User: The target is an LTXXQ motif family protein from Prevotellaceae, possibly just one domain of it.
Target sequence: MMKKFVMMSLLLMLTITMAAQEKFSPEKFEADLKAYISKEAGLTSQEADKVYPVFREMREKQRVVYDKIRKMGMSKPVGDAACKKAIIEYDKLNLELRQLDVTYHKKMIQVVSAAKVYEIIKAENNFHREMMKGWQRGWQRGAPRGGWQNGWQNGWQKGK
Starting binder, a 64-residue minibinder: SSEFVKSIIQFLEWQGPFLLSEEAFKSYSLAEEIKNSGSENDPELMDKLERAIDAMFEEFNKQQ

Predicted starting complex, target first:
Amino acid sequence: MMKKFVMMSLLLMLTITMAAQEKFSPEKFEADLKAYISKEAGLTSQEADKVYPVFREMREKQRVVYDKIRKMGMSKPVGDAACKKAIIEYDKLNLELRQLDVTYHKKMIQVVSAAKVYEIIKAENNFHREMMKGWQRGWQRGAPRGGWQNGWQNGWQKGK
Amino acid sequence: SSEFVKSIIQFLEWQGPFLLSEEAFKSYSLAEEIKNSGSENDPELMDKLERAIDAMFEEFNKQQ
């Protein structure tokens, strides 16, 4: 049914990611995400133009919260009091993420149907999973980043 | 090489929901250290970053 289309879309996004640039581009990520969720949720271009800015704003605010969570996870608390503070703050940040989901999903349903919002949520999770797989493949090859990895290995071996 | 480390940081920031593991936090911390200190030519730090990113993708694979 839609498996061939999904497979073709994933191959296109993988090809674009691996072939186009050796660096990550937020602008390209946003364009690819919009295209992917529009196709998966069956959005017309008019629907996509109305709902995607709302979805993007939610993600922008959630990235701020994810940044705070990541910074907390970069160091380990020591002692029960510090651990208690960390647990409380982590739980607070996760509640903020879920409140953003509630707020913005309600706004999205105001501009497209709830059935389409449901499909957008599923499609975004699939998009992220496939981006992880694509980057992992590029990472394992070394070829798109080959300059630093190959040069580093060769230079290190020469110095020995 | 400076652009490579910056690209890793941006990738980690944009993949937020999937990159909240200890392995991802270590990858981010090392990448940030390397970028901020200009240590892209330090083979020990770059090897540590490579191993951290390998572990991050291994953890992602376990969740598939």
């Amino acid at each position: 049914m839609m498996k061939k289309f999904v497979m073709m879309s994933l191959l296109l996004m993988l090809t674009i990611t691996m072939a186009a640039q050796e660096k990550f581009s937020p602008e390209k990520f946003e364009a690819d995400l919009k295209a992917y969720i529009s196709k998966e949720a069956g959005l017309t271009s008019q629907e996509a133009d109305k709902v995607y800015p709302v979805f993007r704003e939610m993600r922008e605010k959630q990235r701020v919260v994810y940044d705070k969570i990541r910074k907390m996870g970069m160091s380990k608390p020591v002692g029960d009091a510090a651990c208690k503070k960390a647990i409380i703050e982590y739980d607070k940040l996760n509640l903020e993420l879920r409140q953003l989901d509630v707020t913005y999903h309600k706004k999205m349903i105001q501009v497209v149907s709830a059935a389409k919002v449901y499909e957008i949520i599923k499609a975004e999770n699939n998009f992220h999973r496939e981006m992880m797989k694509g980057w992992q493949r590029g990472w394992q090859r070394g070829a798109p980043r080959g300059g630093w990895q190959n040069g580093w290995q060769n230079g290190w071996q020469k110095g020995k | 090489s400076s652009e490579f480390v910056k690209s890793i940081i941006q990738f980690l920031e944009w993949q937020g929901p999937f990159l909240l593991s200890e392995e991802a936090f270590k990858s981010y911390s090392l990448a940030e250290e390397i970028k901020n200190s200009g240590s892209e030519n330090d083979p020990e730090l770059m090897d540590k970053l490579e191993r951290a990113i390998d572990a991050m993708f291994e953890e992602f694979n376990k969740q598939q």
What does the site look like?

Reply: It is mostly helical. One stretch of the target offers Phe24, Pro26 and Phe29, another runs from Arg59 past Tyr66 and Arg70 to Met74, and a third includes His128, Met132, Trp135 and Trp139. The binder meets them with three helices and the loop after its first helix. All structures and binding effects here are computed, and none is measured.

User: Call the best design at each point the parent sequence. Would F57V hurt the binder's grip on the target?

Reply: Yes, it is predicted to weaken binding. Phe57, in the binder's third helix, lies against the target's Met132, Trp135, Gln136 and Trp139. Valine keeps the others but no longer reaches Trp139, which suggests that this broad, largely nonpolar patch needs a large side chain.

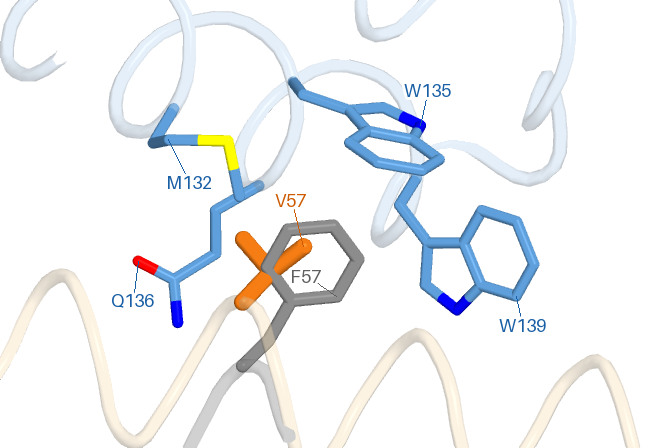
F57V beside target Met132, Trp135, Gln136 and Trp139, with the old side chain gray, the new one orange and target residues blue. Here and below, any dashes link polar atoms that lie close in one sampled model; a bond that most other predictions lack is treated as absent in the text.

User: Does the Y28E mutant outperform the parent sequence?

Reply: No, they are predicted to perform alike. Tyr28, in the second helix, rests on the target's Arg70 and Met74. Glutamate gives up Met74 but forms a salt bridge with Arg70 and a hydrogen bond to target Tyr66. The polar gains may offset the lost packing, and Tyr28 stays.

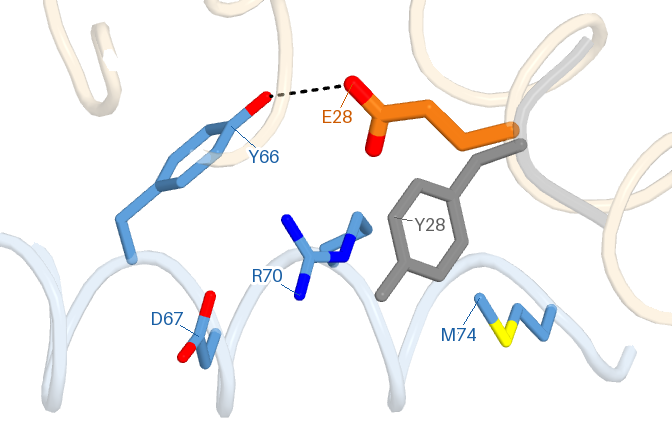
Y28E with target Tyr66, Asp67, Arg70 and Met74.

User: What verdict would you give S7D, Q15D, F18P and F25I together?

Reply: Unfavourable; predicted binding goes down. Asp7, in the first helix, keeps serine's contacts. In the loop, Asp15 still hydrogen-bonds to target His128 and gains Phe29, but loses the His128 backbone, Met131 and Met132. Pro18 touches His128 as phenylalanine does, and Ile25, in the second helix, adds target Met74. No single change can be blamed, and none is kept.

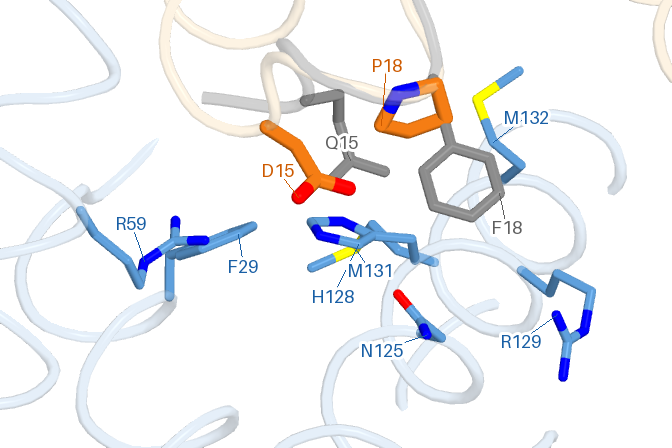
Q15D and F18P with target Phe29, His128, Met131 and Met132.

User: Is the mutant with W14H, Q15N, E50Y and N61D a stronger binder?

Reply: Yes, it is predicted to be stronger, and it becomes the parent sequence. His14, ending the first helix, keeps tryptophan's contacts with target Phe24, Pro26 and Phe29, leaves Arg63, and adds a backbone hydrogen bond to Arg59. Asn15 retains a hydrogen bond to His128 and moves from Met131 and Met132 to Phe29.

In the third helix, Tyr50 stays on target Trp139 and trades glutamate's hydrogen bond to Gln149 for contact with Pro144, while Asp61 preserves the bond to Gln136. Tyrosine plausibly suits those ring-shaped neighbours, but the credit belongs to the whole set.

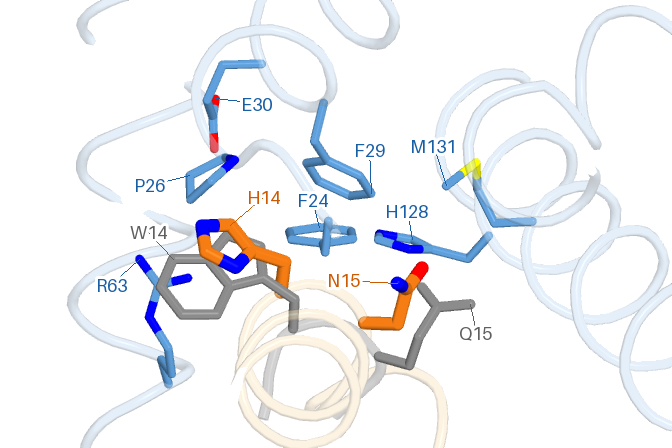
W14H and Q15N with target Phe24, Pro26, Phe29, Arg63 and His128.

User: If E3D, L20Q, F25I and Y50K were the only differences from the parent sequence, would binding remain the same?

Reply: No, it is expected to decrease. Asp3, in the first helix, sits closer to target Lys23, and Gln20, in the loop, remains on Tyr66. Ile25 keeps Arg70 but exchanges Tyr66 and Ile69 for Gly73 and Met74. Lys50 keeps Trp139 and swaps Pro144 for Gln149 and Trp152. Polar side chains at 20 and 50 may suit their aromatic neighbours less well, though neither is isolated here.

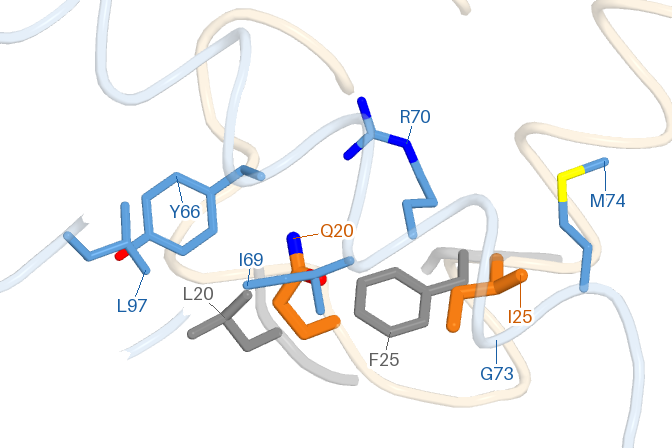
F25I and L20Q with target Tyr66, Ile69, Arg70, Gly73 and Met74.

User: After S7N, does binding go down?

Reply: Yes, it goes down in the prediction. Ser7 hydrogen-bonds to the backbone of target Phe24 and touches Trp152. Asparagine adds a bond to the Glu22 backbone but loses Trp152, and the binder's Leu12 and Ile53 both leave target Trp135. The larger side chain may shift the binder enough to cost more than it gains.

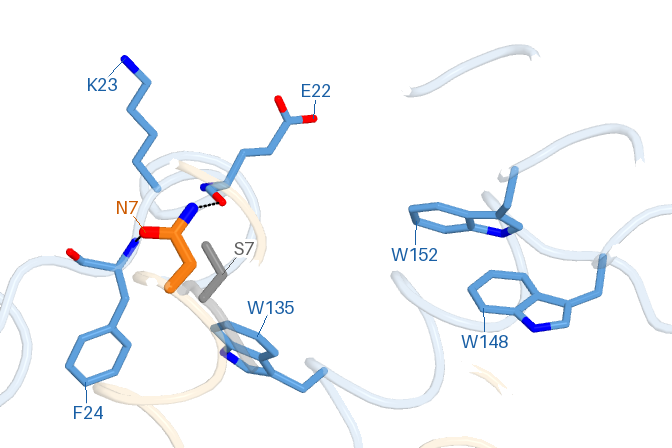
S7N with target Glu22, Lys23, Phe24 and Trp152.

User: Would G16D hurt the binder's grip?

Reply: Yes, modelled binding weakens. Gly16, in the loop, only grazes target Tyr66. Aspartate settles against it and forms a salt bridge with Arg70, but the binder's first helix loses contacts with target Trp135, Trp148 and Trp152. Glycine may permit a loop shape that aspartate strains.

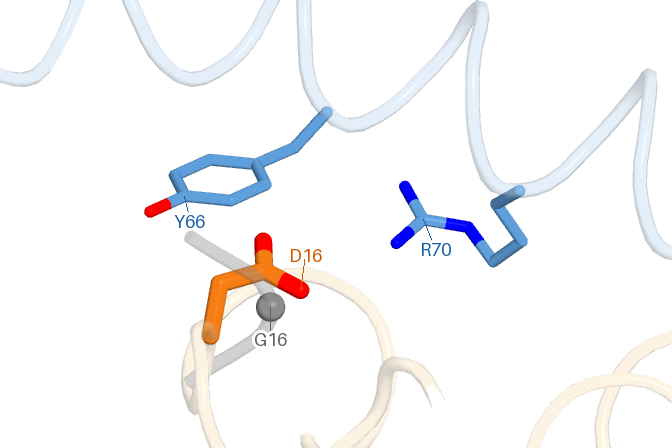
G16D with target Tyr66 and Arg70.

User: Does K26G outperform the parent sequence?

Reply: No, it is predicted to underperform. Lys26, in the second helix, just brushes target Met74, and glycine makes no lasting contact. So small a loss hardly explains the result. Glycine tends to destabilize helices, which may be the cause.

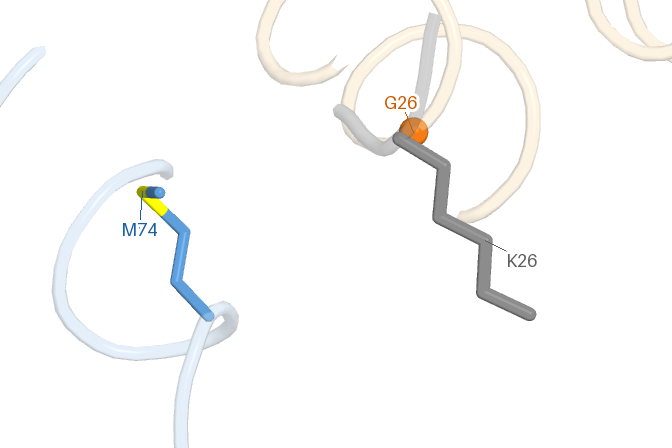
K26G with target Met74.

User: What is your verdict on Q10H?

Reply: Unfavourable; computed binding falls. Gln10, in the first helix, lies across target Phe24 and Pro26. Histidine touches only Phe24, and the binder's Ser7 loses target Trp152. A rigid ring may fit here less well than flexible glutamine.

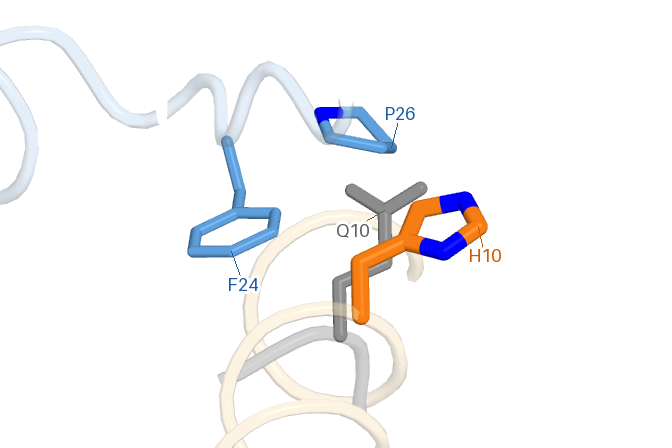
Q10H with target Phe24 and Pro26.

User: Is the E13K mutant a stronger binder?

Reply: No, it is predicted to be weaker. Glu13, in the first helix, rests against target Arg63, whereas lysine scarcely reaches it. The binder's Ile8 and Leu12 also lose target Trp135. Placing a positive charge near arginine is a likely cost.

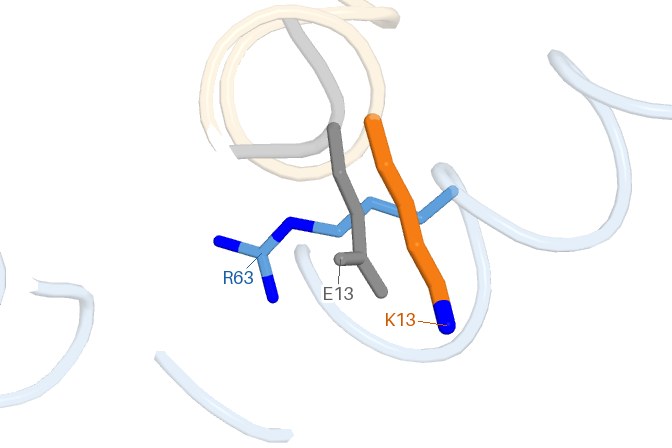
E13K with target Arg63.

User: If L19S were the only difference, would binding remain the same?

Reply: No, it is expected to increase, and this mutant becomes the parent sequence. Leu19, in the loop, touches target Met132 and makes a backbone hydrogen bond to Tyr66. Serine replaces these with a hydrogen bond to Arg70, and the binder's Asn15 gains one to the backbone of target His128. A small polar residue seems to seat the loop better, even though binder Glu13 now lies near the like-charged target Asp67.

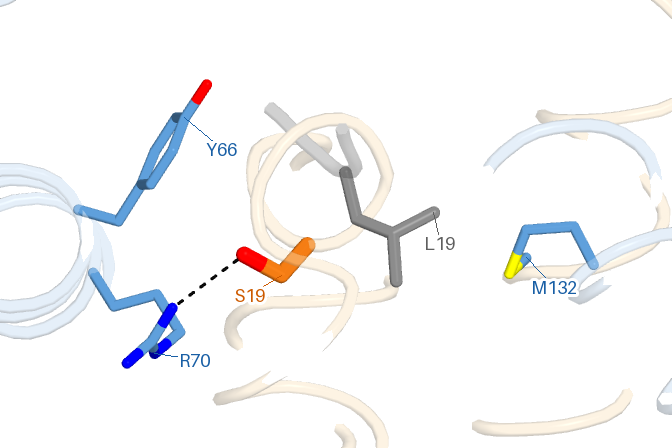
L19S with target Tyr66, Arg70 and Met132.

User: After F11H, F18L, M46A and F57D together, does binding go down?

Reply: Yes, predicted binding falls sharply, and the mutant has no reliable placement on the target, so only the old contacts can be described. Phe11, in the first helix, nestles among target Phe24, Met131, Met132, Trp135 and Trp152. Phe18 covers His128, Arg129 and Met132, Phe57 spans Met132 to Trp139, and Met46, in the third helix, has no stable contact. Removing the phenylalanines around target Met132 and adding a charge there probably disrupts the nonpolar centre, but individual effects cannot be separated.

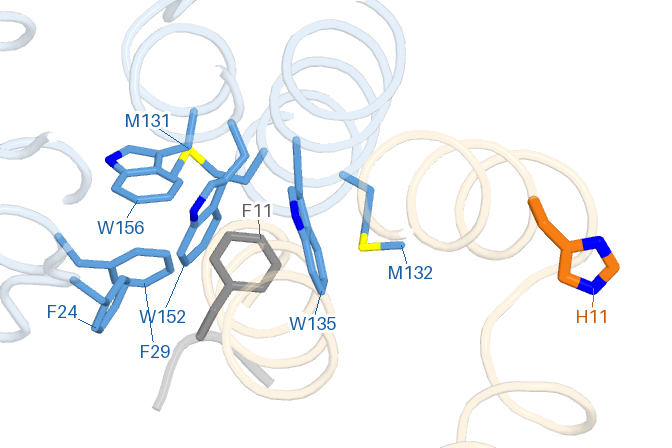
F11H, with the mutant laid onto the parent sequence's pose, among target Phe24, Met131, Met132, Trp135 and Trp152.

User: Would G16D hurt the grip now that the parent sequence has Ser19?

Reply: Yes, it is predicted to weaken binding greatly. Aspartate again presses closer to target Tyr66 than glycine does, this time without a salt bridge. The binder's Asn15 loses target Phe29, and its Leu20 loses Ile69. Both results fit a loop that depends on glycine's flexibility or small size.

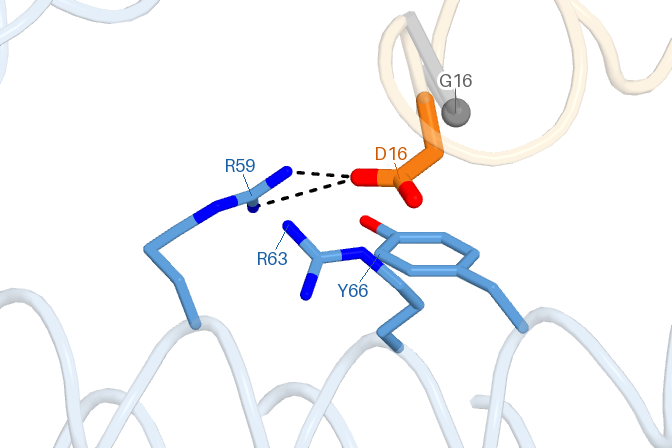
G16D with target Arg59, Arg63 and Tyr66.

User: Does Y50F outperform the parent sequence?

Reply: No, it underperforms by a wide margin in the prediction. Tyr50 now lies against target Trp139 and Arg145. Phenylalanine keeps Trp139 but exchanges Arg145 for Trp148, and binder Ile53 loses target Trp135. The hydroxyl may help position the ring, but it shows no hydrogen bond to the target, so the size of the drop is unexplained.

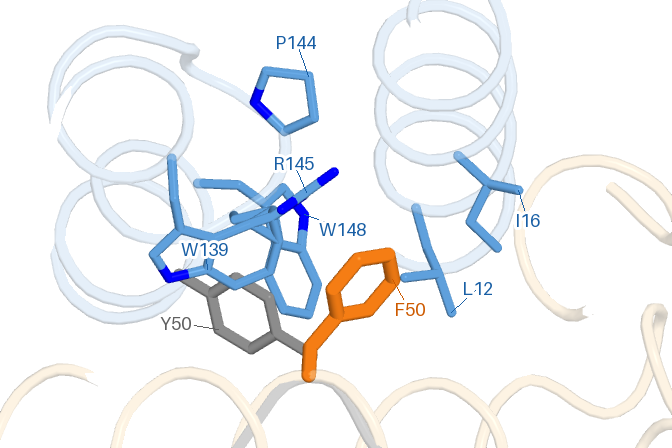
Y50F, with the old binder laid onto the new pose, near target Trp139, Pro144, Arg145 and Trp148.

User: What verdict would you give M56S?

Reply: Strongly unfavourable; modelled binding drops steeply. Met56, in the third helix, fits against target Met132 and Trp135, while serine holds on to neither. Binder Asn15 also loses its bond to the backbone of target His128. A short polar side chain probably leaves a gap in the nonpolar centre.

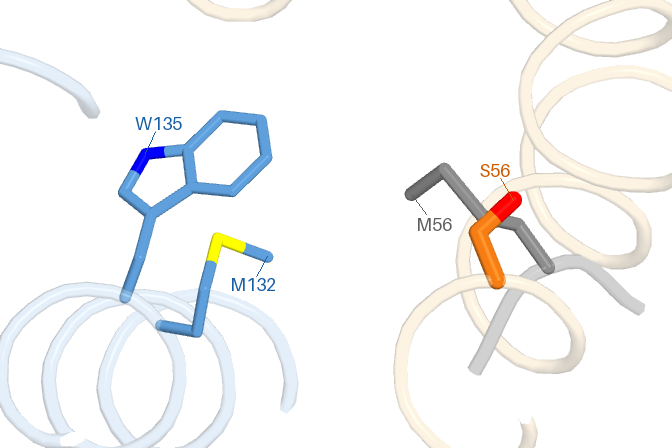
M56S with target Met132 and Trp135.

User: Is the M46S mutant a stronger binder?

Reply: No, it is predicted to be much weaker. Neither Met46 nor serine makes a persistent target contact, so direct contacts do not explain this. Farther away, binder Ser19 loses its bond to target Arg70 and binder Tyr28 leaves target Met74. Methionine may support the binder's own fold.

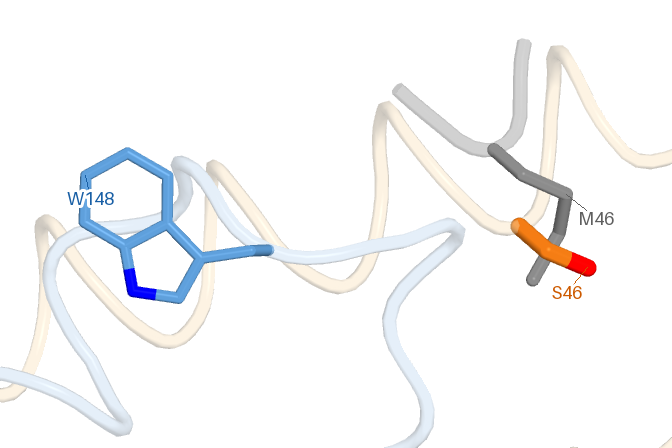
M46S with target Trp148.

User: If E3Q were the only difference, would binding remain the same?

Reply: Yes, it is expected to stay about the same. Glu3, near the binder's N-terminus, touches target Glu22, and glutamine touches Lys23 instead. Binder Ser7 loses a bond to the backbone of target Glu22, apparently at little cost. Charge seems unimportant at this edge, and Glu3 stays.

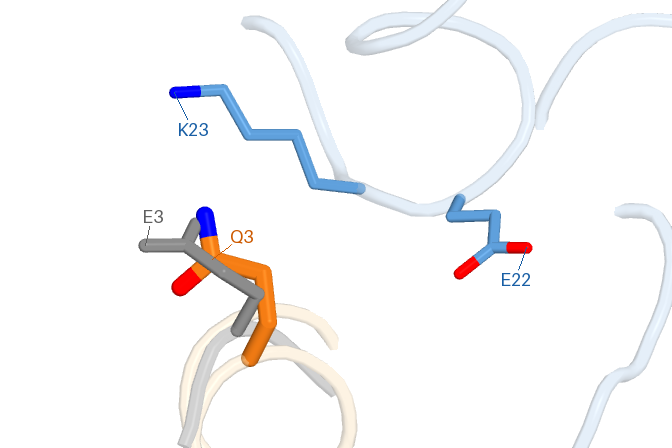
E3Q with target Glu22 and Lys23.

User: After F25I alone, does binding go down?

Reply: No, predicted binding goes up instead, and this mutant becomes the parent sequence. Phe25 touches target Ile69, Arg70 and Gly73. Isoleucine keeps Arg70 and Gly73 and trades Ile69 for Met74, so a compact, branched side chain may fit that helix face better. Its earlier appearances in weaker mutants probably reflect the accompanying changes or the different parent sequences.

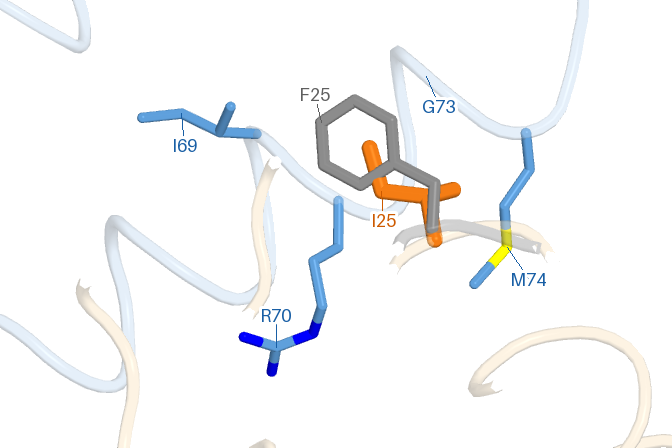
F25I with target Ile69, Arg70, Gly73 and Met74.

User: Would L20M hurt the binder's grip?

Reply: No, predicted binding holds steady. Leucine and methionine both lie against target Tyr66 and Ile69, as suits nonpolar side chains of similar size. Leu20 stays.

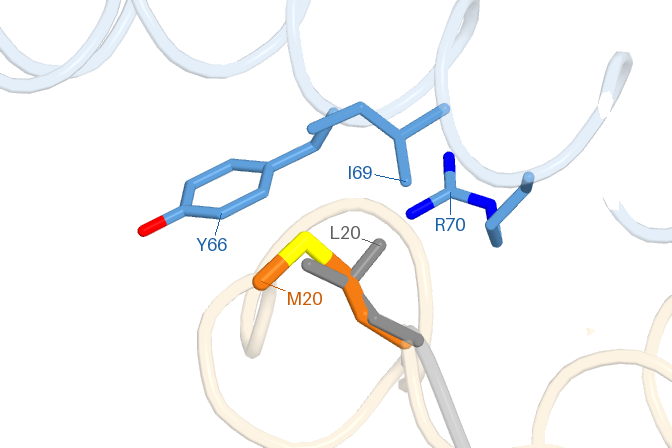
L20M with target Tyr66, Ile69 and Arg70.

User: Which design is best overall?

Reply: It is the one carrying W14H, Q15N, L19S, F25I, E50Y and N61D. It is predicted to bind far better than the starting design, and its interface is modelled with confidence.
Final sequence: SSEFVKSIIQFLEHNGPFSLSEEAIKSYSLAEEIKNSGSENDPELMDKLYRAIDAMFEEFDKQQ

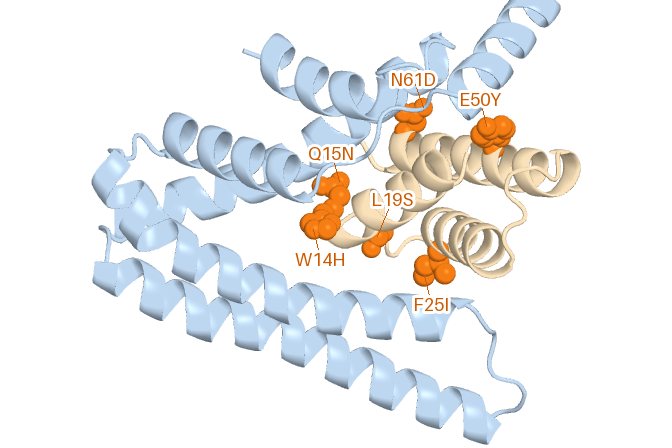
The whole final complex, with the target pale blue, the binder pale orange and side chains that differ from the start as orange spheres.

User: What does this target want from a binder?

Reply: The predictions favor large nonpolar side chains around the target's Met132, Trp135 and Trp139. The binder's Phe11, Phe18, Met56 and Phe57 supply them, with the clearest evidence for 56 and 57, and position 50 prefers tyrosine to phenylalanine. Along target Tyr66 to Met74, they favor isoleucine at binder position 25 and leucine or methionine at 20, while 28 accepts tyrosine or glutamate.

Among polar contacts, they favor a small serine at 7 against the backbone of target Phe24, glutamine at 10, and serine at 19 bonding to target Arg70. His14, Asn15 and Asp61 reach target Arg59, His128 and Gln136 respectively, though they are supported only as part of a set.

They argue against shrinking the central nonpolar residues, putting lysine at 13 near target Arg63, or replacing the loop's Gly16 with aspartate, even for a salt bridge. They also favor keeping Lys26 and Met46, which make little or no contact with the target but may hold the binder in shape.